User: How can a small helical binder grip a surface that mixes positive and negative charges with nonpolar side chains? The target is an FR47-like protein from Actinocrispum wychmicini.

Target sequence: MVTCVNNVTLAGPDQWSAYREIRIAALTDSPEAFGSTLDRELGLAEAEWRRRLADSHTFFGHRDGKLQAIATGITLPDGDGELVGVWTHPSARGTGLSAEVVGAVVTWAQDHDLTLWAMVASTNPAAERFYAKLGFRRSGITTPNPHHPDSDDHRLVLDRR

Starting minibinder: IDELRRILEGMEADPDARYMDMIPLHGRLSAALAAAGPGDQARIRRLIERVNALIEPKREQFR

Backbone model:
């Protein structure tokens, strides 16, 4: 019996090529889950990928040495944090890897005494249940879904601890 | 105020200006607004609008 091993690390700008590849995989798999598009991301140069990593706290989730999940924390102008860019490869779903990469962002927010925000589509109750298990709750703020304007996204919040 | 405006103008002219530098500038402008008398508030609010115009497109790139 082989025990699968998950590993979460903070990505640096020199890992830009791996970041590009997993962003492209995410947009290919779940294009409606992201604000960006595949065509836009395919056109970006190395320097832009490096800047995105330098300007964020992006965590890579590896399972048995294969990069299969990402989650990103960014700082907001009001001094809060935002969880964005969450994706896990389908073959690694249900393995705990998603919770580990998002948990790294939660730890980053706690270490910096940040309130952490996230967005979830009203049409995606599974993602909302996932975030709720990690302590996120609906804030009461909604915005129109950019891909489905007849539905809303819920702004979720994880308060400081 | 003039120092913060010059920093902002530098960022507006720089296609490589970084998101992580814009966030502290917003914070400094917000603090300046809170400390300002009525004669300066409109000018500082306009500077805040300008830094937000730089911040929002870069924020959306992470989504």
């Amino acid at each position: 019996m082989v025990t699968c091993v998950n590993n979460v690390t903070l990505a640096g700008p020199d890992q830009w090529s791996a970041y590009r590849e997993i962003r492209i995989a995410a947009l290919t798999d779940s294009p409606e889950a992201f604000g960006s598009t595949l065509d836009r991301e395919l056109g970006l140069a190395e320097a832009e990928w490096r800047r995105r990593l330098a300007d964020s706290h992006t965590f890579f989730g590896h399972r048995d040495g294969k990069l299969q999940a990402i989650a990103t924390g960014i700082t907001l102008p009001d001094g809060d944090g935002e969880l964005v860019g969450v994706w896990t490869h389908p073959s690694a779903r249900g393995t705990g890897l998603s919770a580990e990469v998002v948990g790294a962002v939660v730890t980053w927010a706690q270490d910096h005494d940040l309130t952490l925000w996230a967005m979830v589509a009203s049409t995606n109750p599974a993602a909302e249940r996932f975030y709720a298990k990690l302590g996120f709750r609906r804030s009461g703020i909604t915005t129109p879904n950019p891909h489905h304007p007849d539905s809303d996204d819920h702004r979720l919040v994880l308060d400081r601890r | 105020i003039d120092e913060l405006r010059r920093i902002l103008e530098g960022m507006e002219a720089d296609p490589d200006a970084r998101y992580m530098d814009m966030i502290p500038l917003h914070g400094r402008l917000s603090a300046a607004l809170a400390a300002a008398g009525p004669g300066d508030q409109a000018r500082i609010r306009r500077l805040i609008e300008r830094v937000n115009a730089l911040i929002e497109p870069k924020r959306e790139q992470f989504r």

Model: It must match the charges while covering nonpolar surface. Every structure and binding effect here comes from computation, not experiment. Each round makes substitutions in the template, the best binder so far.

User: Say whether R18H with R59I raises binding.

Model: It does, in the prediction, and this becomes the template. Loop residue 18 trades its salt bridge to target D55 for a hydrogen bond and adds contact with target R51. In helix 3, residue 59 gives up a salt bridge to target E82 but escapes nearby R155, and touches I74 as well as L76. Isoleucine plausibly suits that nonpolar strand surface, though either substitution could be responsible.

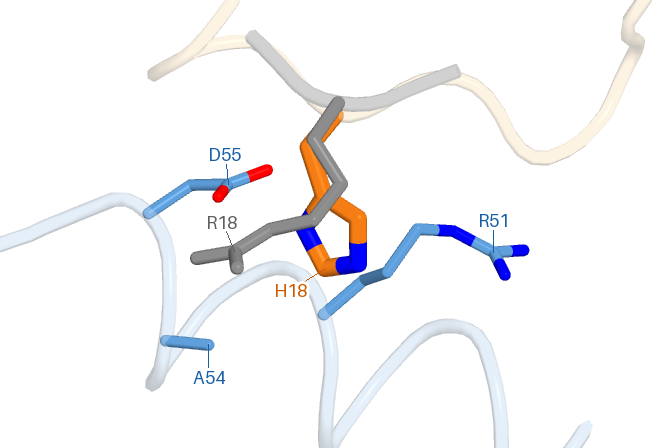
R18H beside target R51, A54 and D55, with the old side chain gray, the new one orange and target residues blue. Only one of the repeated predictions is pictured each time, with dashes for its possible hydrogen bonds; only those that persist from model to model count as bonds in the text.

User: What is the expected effect of F62K with R63E?

Model: It is expected to diminish binding greatly. In the template, F62 at the end of helix 3 lies against target R52, D55, S56 and I74, while terminal R63 pairs with target E82. The variant has no reliable placement, perhaps because it removes the ring and reverses that charge.

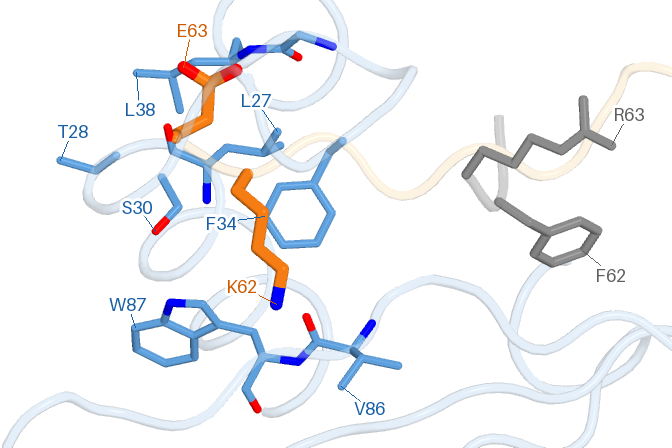
F62K and R63E overlaid on the earlier pose, near target F34, T37 and W87.

User: True or false: F62D with R63E strengthens binding.

Model: False; predicted binding gets much weaker, again without a trustworthy pose. Aspartate might seem a partner for target R52, but it cannot supply phenylalanine's broad nonpolar face.

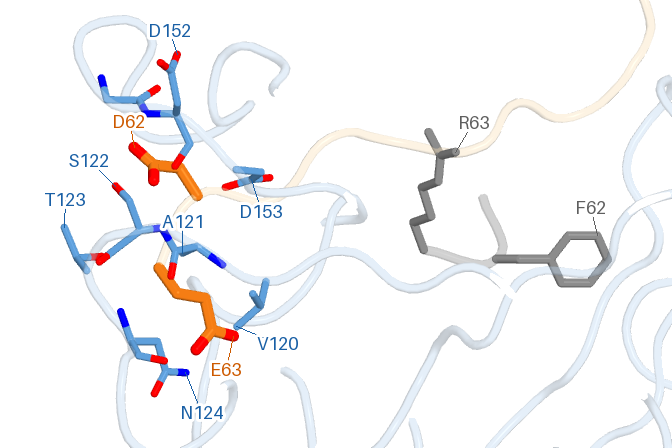
F62D and R63E overlaid on the earlier pose, near target S122, D152 and D153.

User: I'm worried N52Q, Q61M and F62V might wreck binding. Should I be?

Model: Yes, binding is predicted to worsen sharply. In the template's helix 3, N52 only grazes target P77, and Q61 contacts target R23 and R40. Valine keeps position 62 nonpolar but may be too small. The pose is uncertain, so new contacts cannot be read.

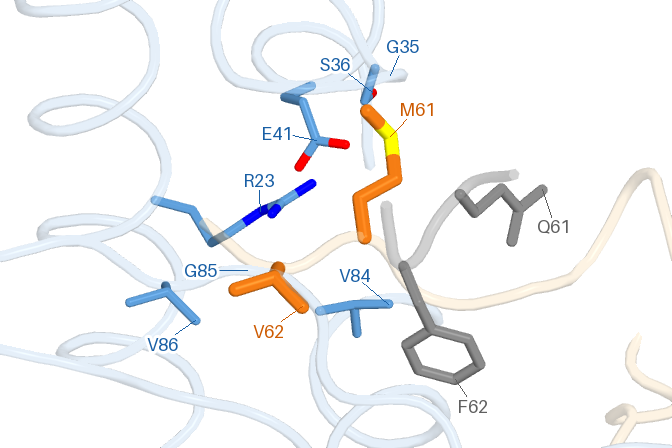
Q61M and F62V overlaid on the earlier pose, near target R23, E41 and V84.

User: Were the binder to carry H26R and F62K, how would it fare?

Model: Likely far worse than the template. H26, in helix 2, rests against target P77 and hydrogen-bonds to its backbone. Replacing both that ring and F62 with flexible cations leaves no credible docking, even with R63 intact.

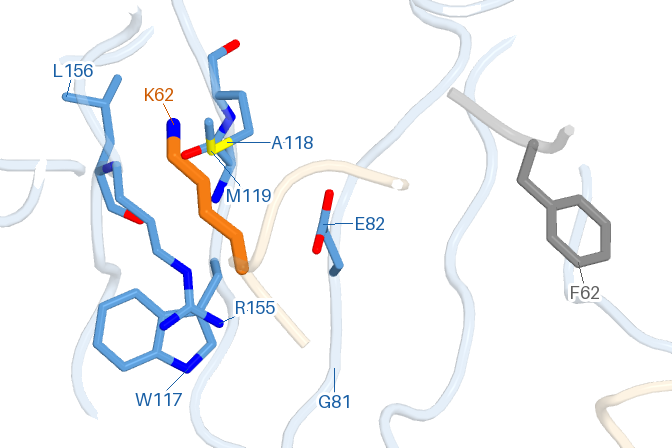
F62K overlaid on the earlier pose, near target E82, M119 and R155.

User: Say whether I59F, Q61W and F62Y raise binding.

Model: They don't; they lower predicted binding steeply, and the pose is unresolved. These bulkier residues may crowd the end of helix 3, which normally fits against target I74, L76 and R52. Tyrosine is not tested alone.

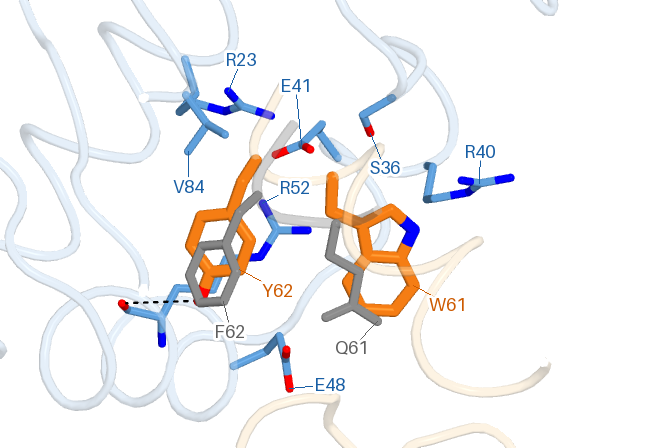
Q61W and F62Y near target R23, R40 and R52.

User: What should I expect from I55L, I59K and R63K?

Model: Much weaker predicted binding. In helix 3, L55 still touches target P77, and K63 keeps arginine's contacts with target G35, E82 and V84. K59 retains target I74 but loses L76. A charge on that nonpolar patch may be costly, though these modest contact changes hardly explain so large a drop.

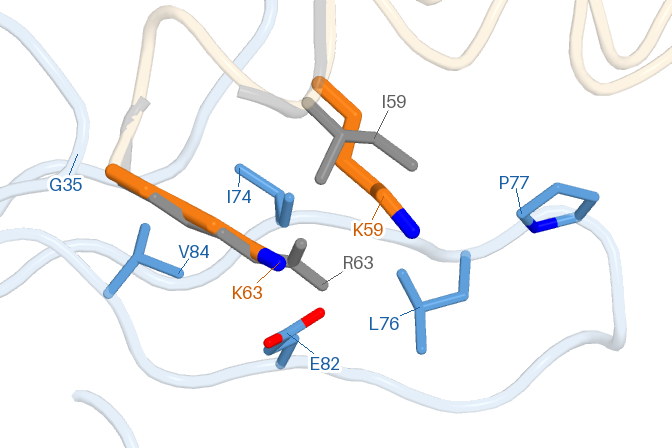
I59K and R63K near target I74, L76, E82 and V84.

User: True or false: H18R, I59R and Q61L strengthen binding.

Model: False; modelled binding gets weaker. The restored arginines regain salt bridges to target D55 and E82, but R59 loses target I74 and again approaches R155. L61 keeps the backbone hydrogen bond to target R23 and adds one to R52. Extra salt bridges apparently guarantee no gain.

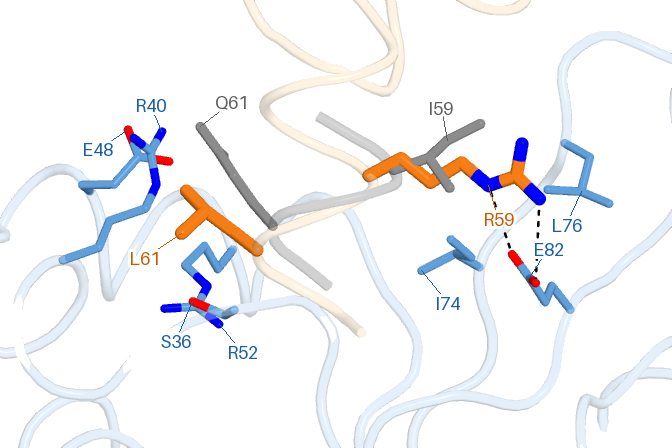
I59R and Q61L near target R40, R52, L76 and E82.

User: Should I worry about D16W, M20N and Q61N?

Model: No, they seem to leave predicted binding about unchanged, so the template stays. Loop residue 16 exchanges its salt bridge to target R51 for contact with A47 while still touching R51. N20, in helix 2, still meets target D55, and N61 hydrogen-bonds to target R40. Gains and losses may cancel.

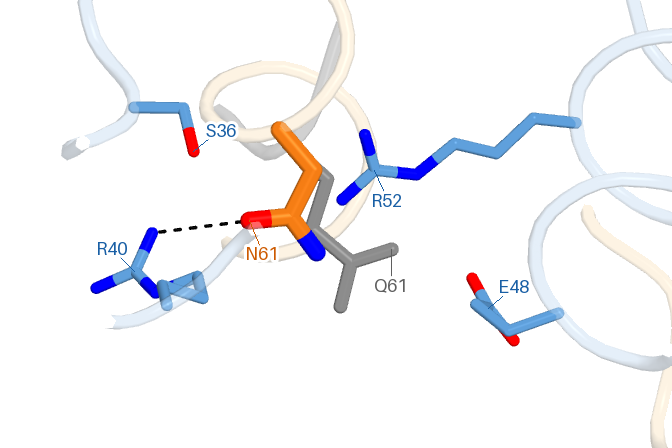
Q61N near target R40, E48 and R52.

User: How would a binder carrying F62T and R63Y fare?

Model: Likely far worse, with no dependable pose. Threonine is much smaller than phenylalanine, and tyrosine cannot form the salt bridge to target E82; either loss could matter.

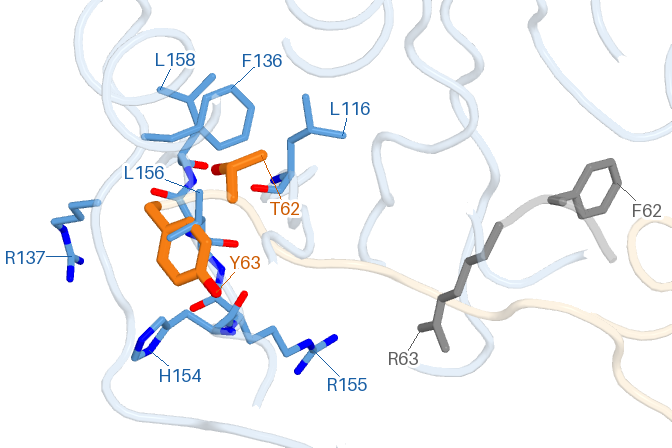
F62T and R63Y overlaid on the earlier pose, near target F136, R155 and L156.

User: Say whether E60Q with Q61E raises binding.

Model: It does, as computed, and both enter the template. In helix 3, residue 60 goes from brushing target G35 and S36 to resting against G35. E61 keeps the backbone bond to target R23 and gains salt bridges to R40 and R52. Shifting the negative charge toward those arginines plausibly outweighs its closeness to target E48.

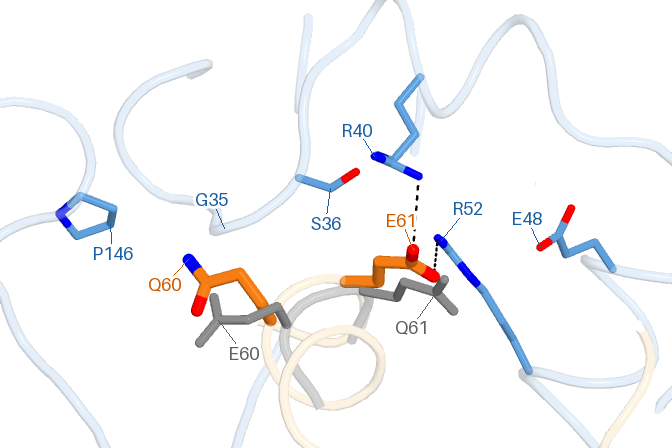
E60Q and Q61E near target G35, R40, E48 and R52.

User: What is the expected effect of I1V with E9D?

Model: Essentially none is expected, and neither is kept. Both are conservative changes, at the binder's N-terminus and in helix 1, with no lasting target contact before or after.

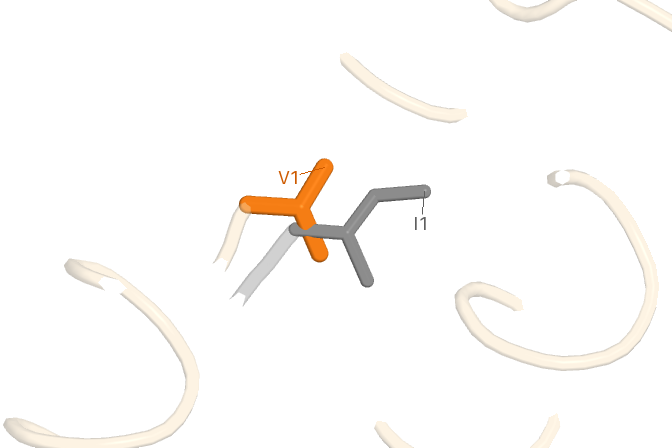
I1V, with no target residue close enough to draw.

User: True or false: R5E, P24D and R45E strengthen binding.

Model: True, predicted binding improves, giving a new template. These positions, in helices 1, 2 and 3 respectively, make no stable target contact in either form. Elsewhere, binder H26 regains its hydrogen bond to target P77, and F62 loses contact with target D55. Added negative charge or altered helix behavior might help, but the contacts don't settle why.

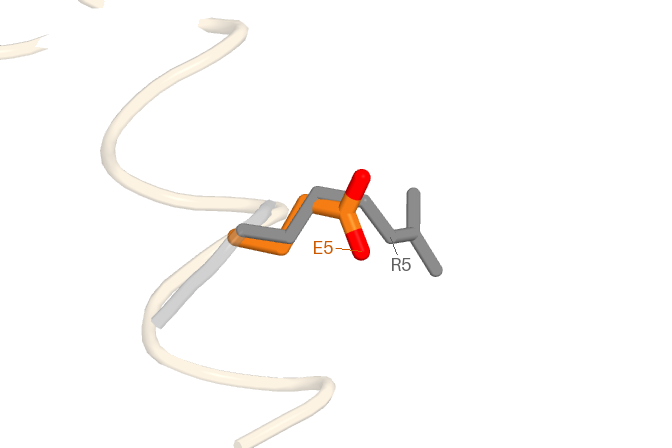
R5E, with no target residue close enough to draw.

User: Could N52F with R63E wreck binding?

Model: Binding is predicted to worsen, though the pose survives. F52 makes fuller contact with target P77. E63 keeps the backbone hydrogen bond to target G35 and the contact with V84, but now faces E82 with a like charge. That repulsion is the likelier cause.

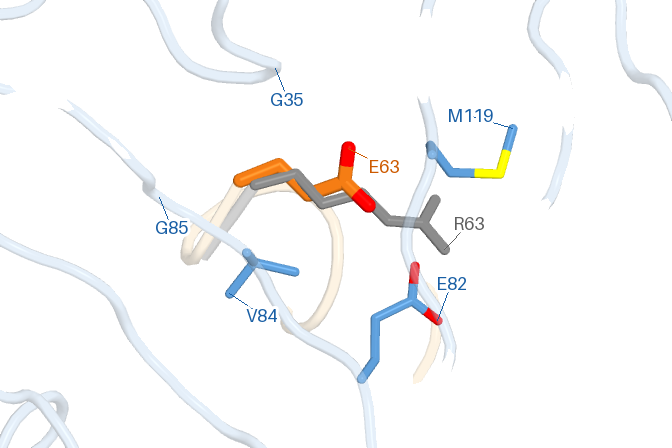
R63E near target G35, E82 and V84.

User: Were the binder to carry E61L and F62G, how would it compare?

Model: Likely far worse, with no convincing placement. Leucine cannot form salt bridges with target R40 and R52, and glycine removes the ring against target I74 while probably loosening the helix end.

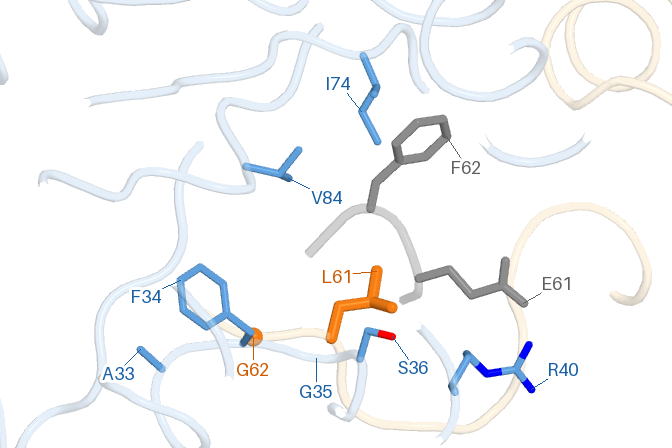
E61L and F62G overlaid on the earlier pose, near target G35, R40 and I74.

User: Say whether Y19H, Q60R and E61F raise binding.

Model: They don't; predicted binding falls heavily, and the pose is uncertain. Binder Y19, in helix 2, hydrogen-bonds with target D55 and T75, a span histidine may be too short for. The other substitutions remove an acid and add a cation near the target's arginines, even though F62 remains.

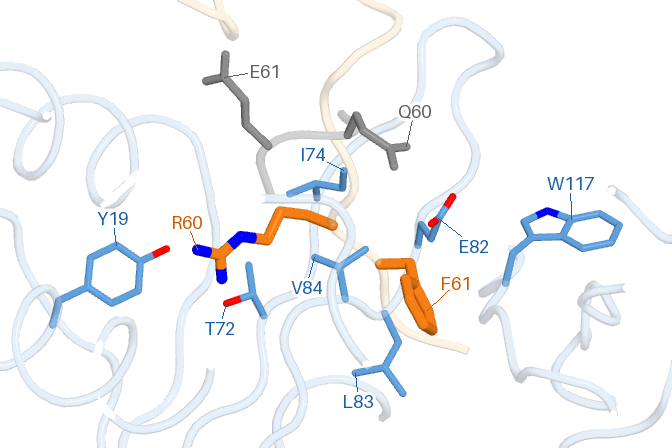
Q60R and E61F overlaid on the earlier pose, near target I74, E82 and V84.

User: What is the expected effect of H18W with F62I?

Model: It is expected to diminish binding greatly. W18 loses the hydrogen bond to target D55 and the contact with R51, only skimming A54 and D55. I62 still meets target R52 and I74 and reaches V84 and R23, but loses S56, while binder I59 slips off target I74. Both new shapes may fit poorly.

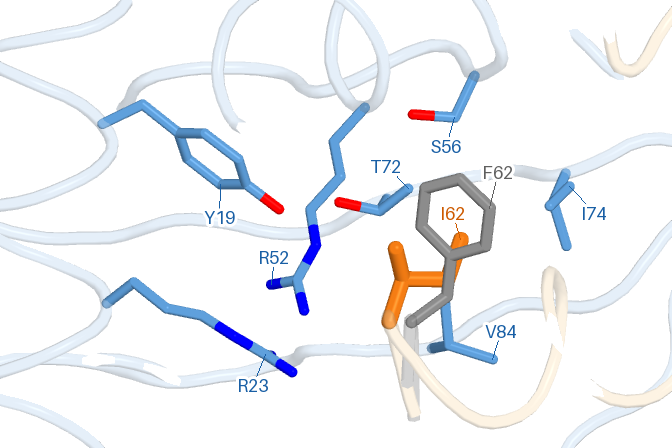
F62I near target R23, R52, S56, I74 and V84.

User: Which design comes out best, and what does this target want?

Model: The template from round 13, carrying R5E, R18H, P24D, R45E, R59I, E60Q and Q61E. Its modelled interface is confident, and its predicted binding is far better than the starting binder's.

Final sequence: IDELERILEGMEADPDAHYMDMIDLHGRLSAALAAAGPGDQARIERLIERVNALIEPKIQEFR

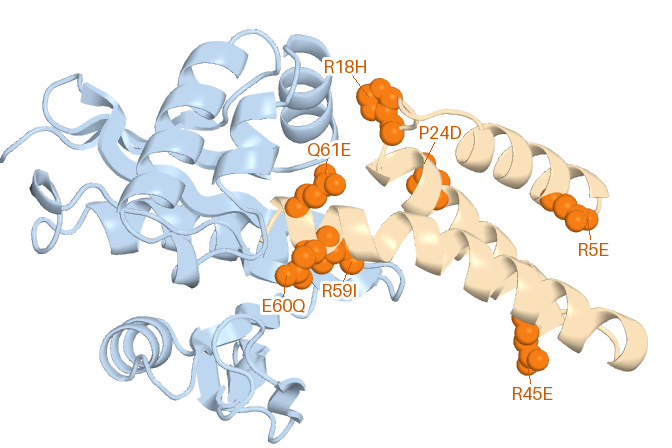
The final complex, with the target pale blue, the binder pale orange and side chains that differ from the start as orange spheres.

The predictions favor a closely fitted binder C-terminus: isoleucine at 59 against target I74 and L76, neutral glutamine at 60 beside G35, glutamate at 61 for R40 and R52, phenylalanine at 62 against R52, S56 and I74, and arginine at 63 for E82. Every variant replacing F62 fares far worse, although each carries other substitutions too.

They also favor binder H18 and Y19 hydrogen-bonding to target D55, with binder I23, H26 and I55 gathered around target P77. Binder positions 16 and 20 appear more tolerant, and acids at 5, 24 and 45 help as a group. The predictions argue against a positive charge at 59, an acid at 63, several bulkier rings crowded into the end of helix 3, and giving up the phenylalanine at 62.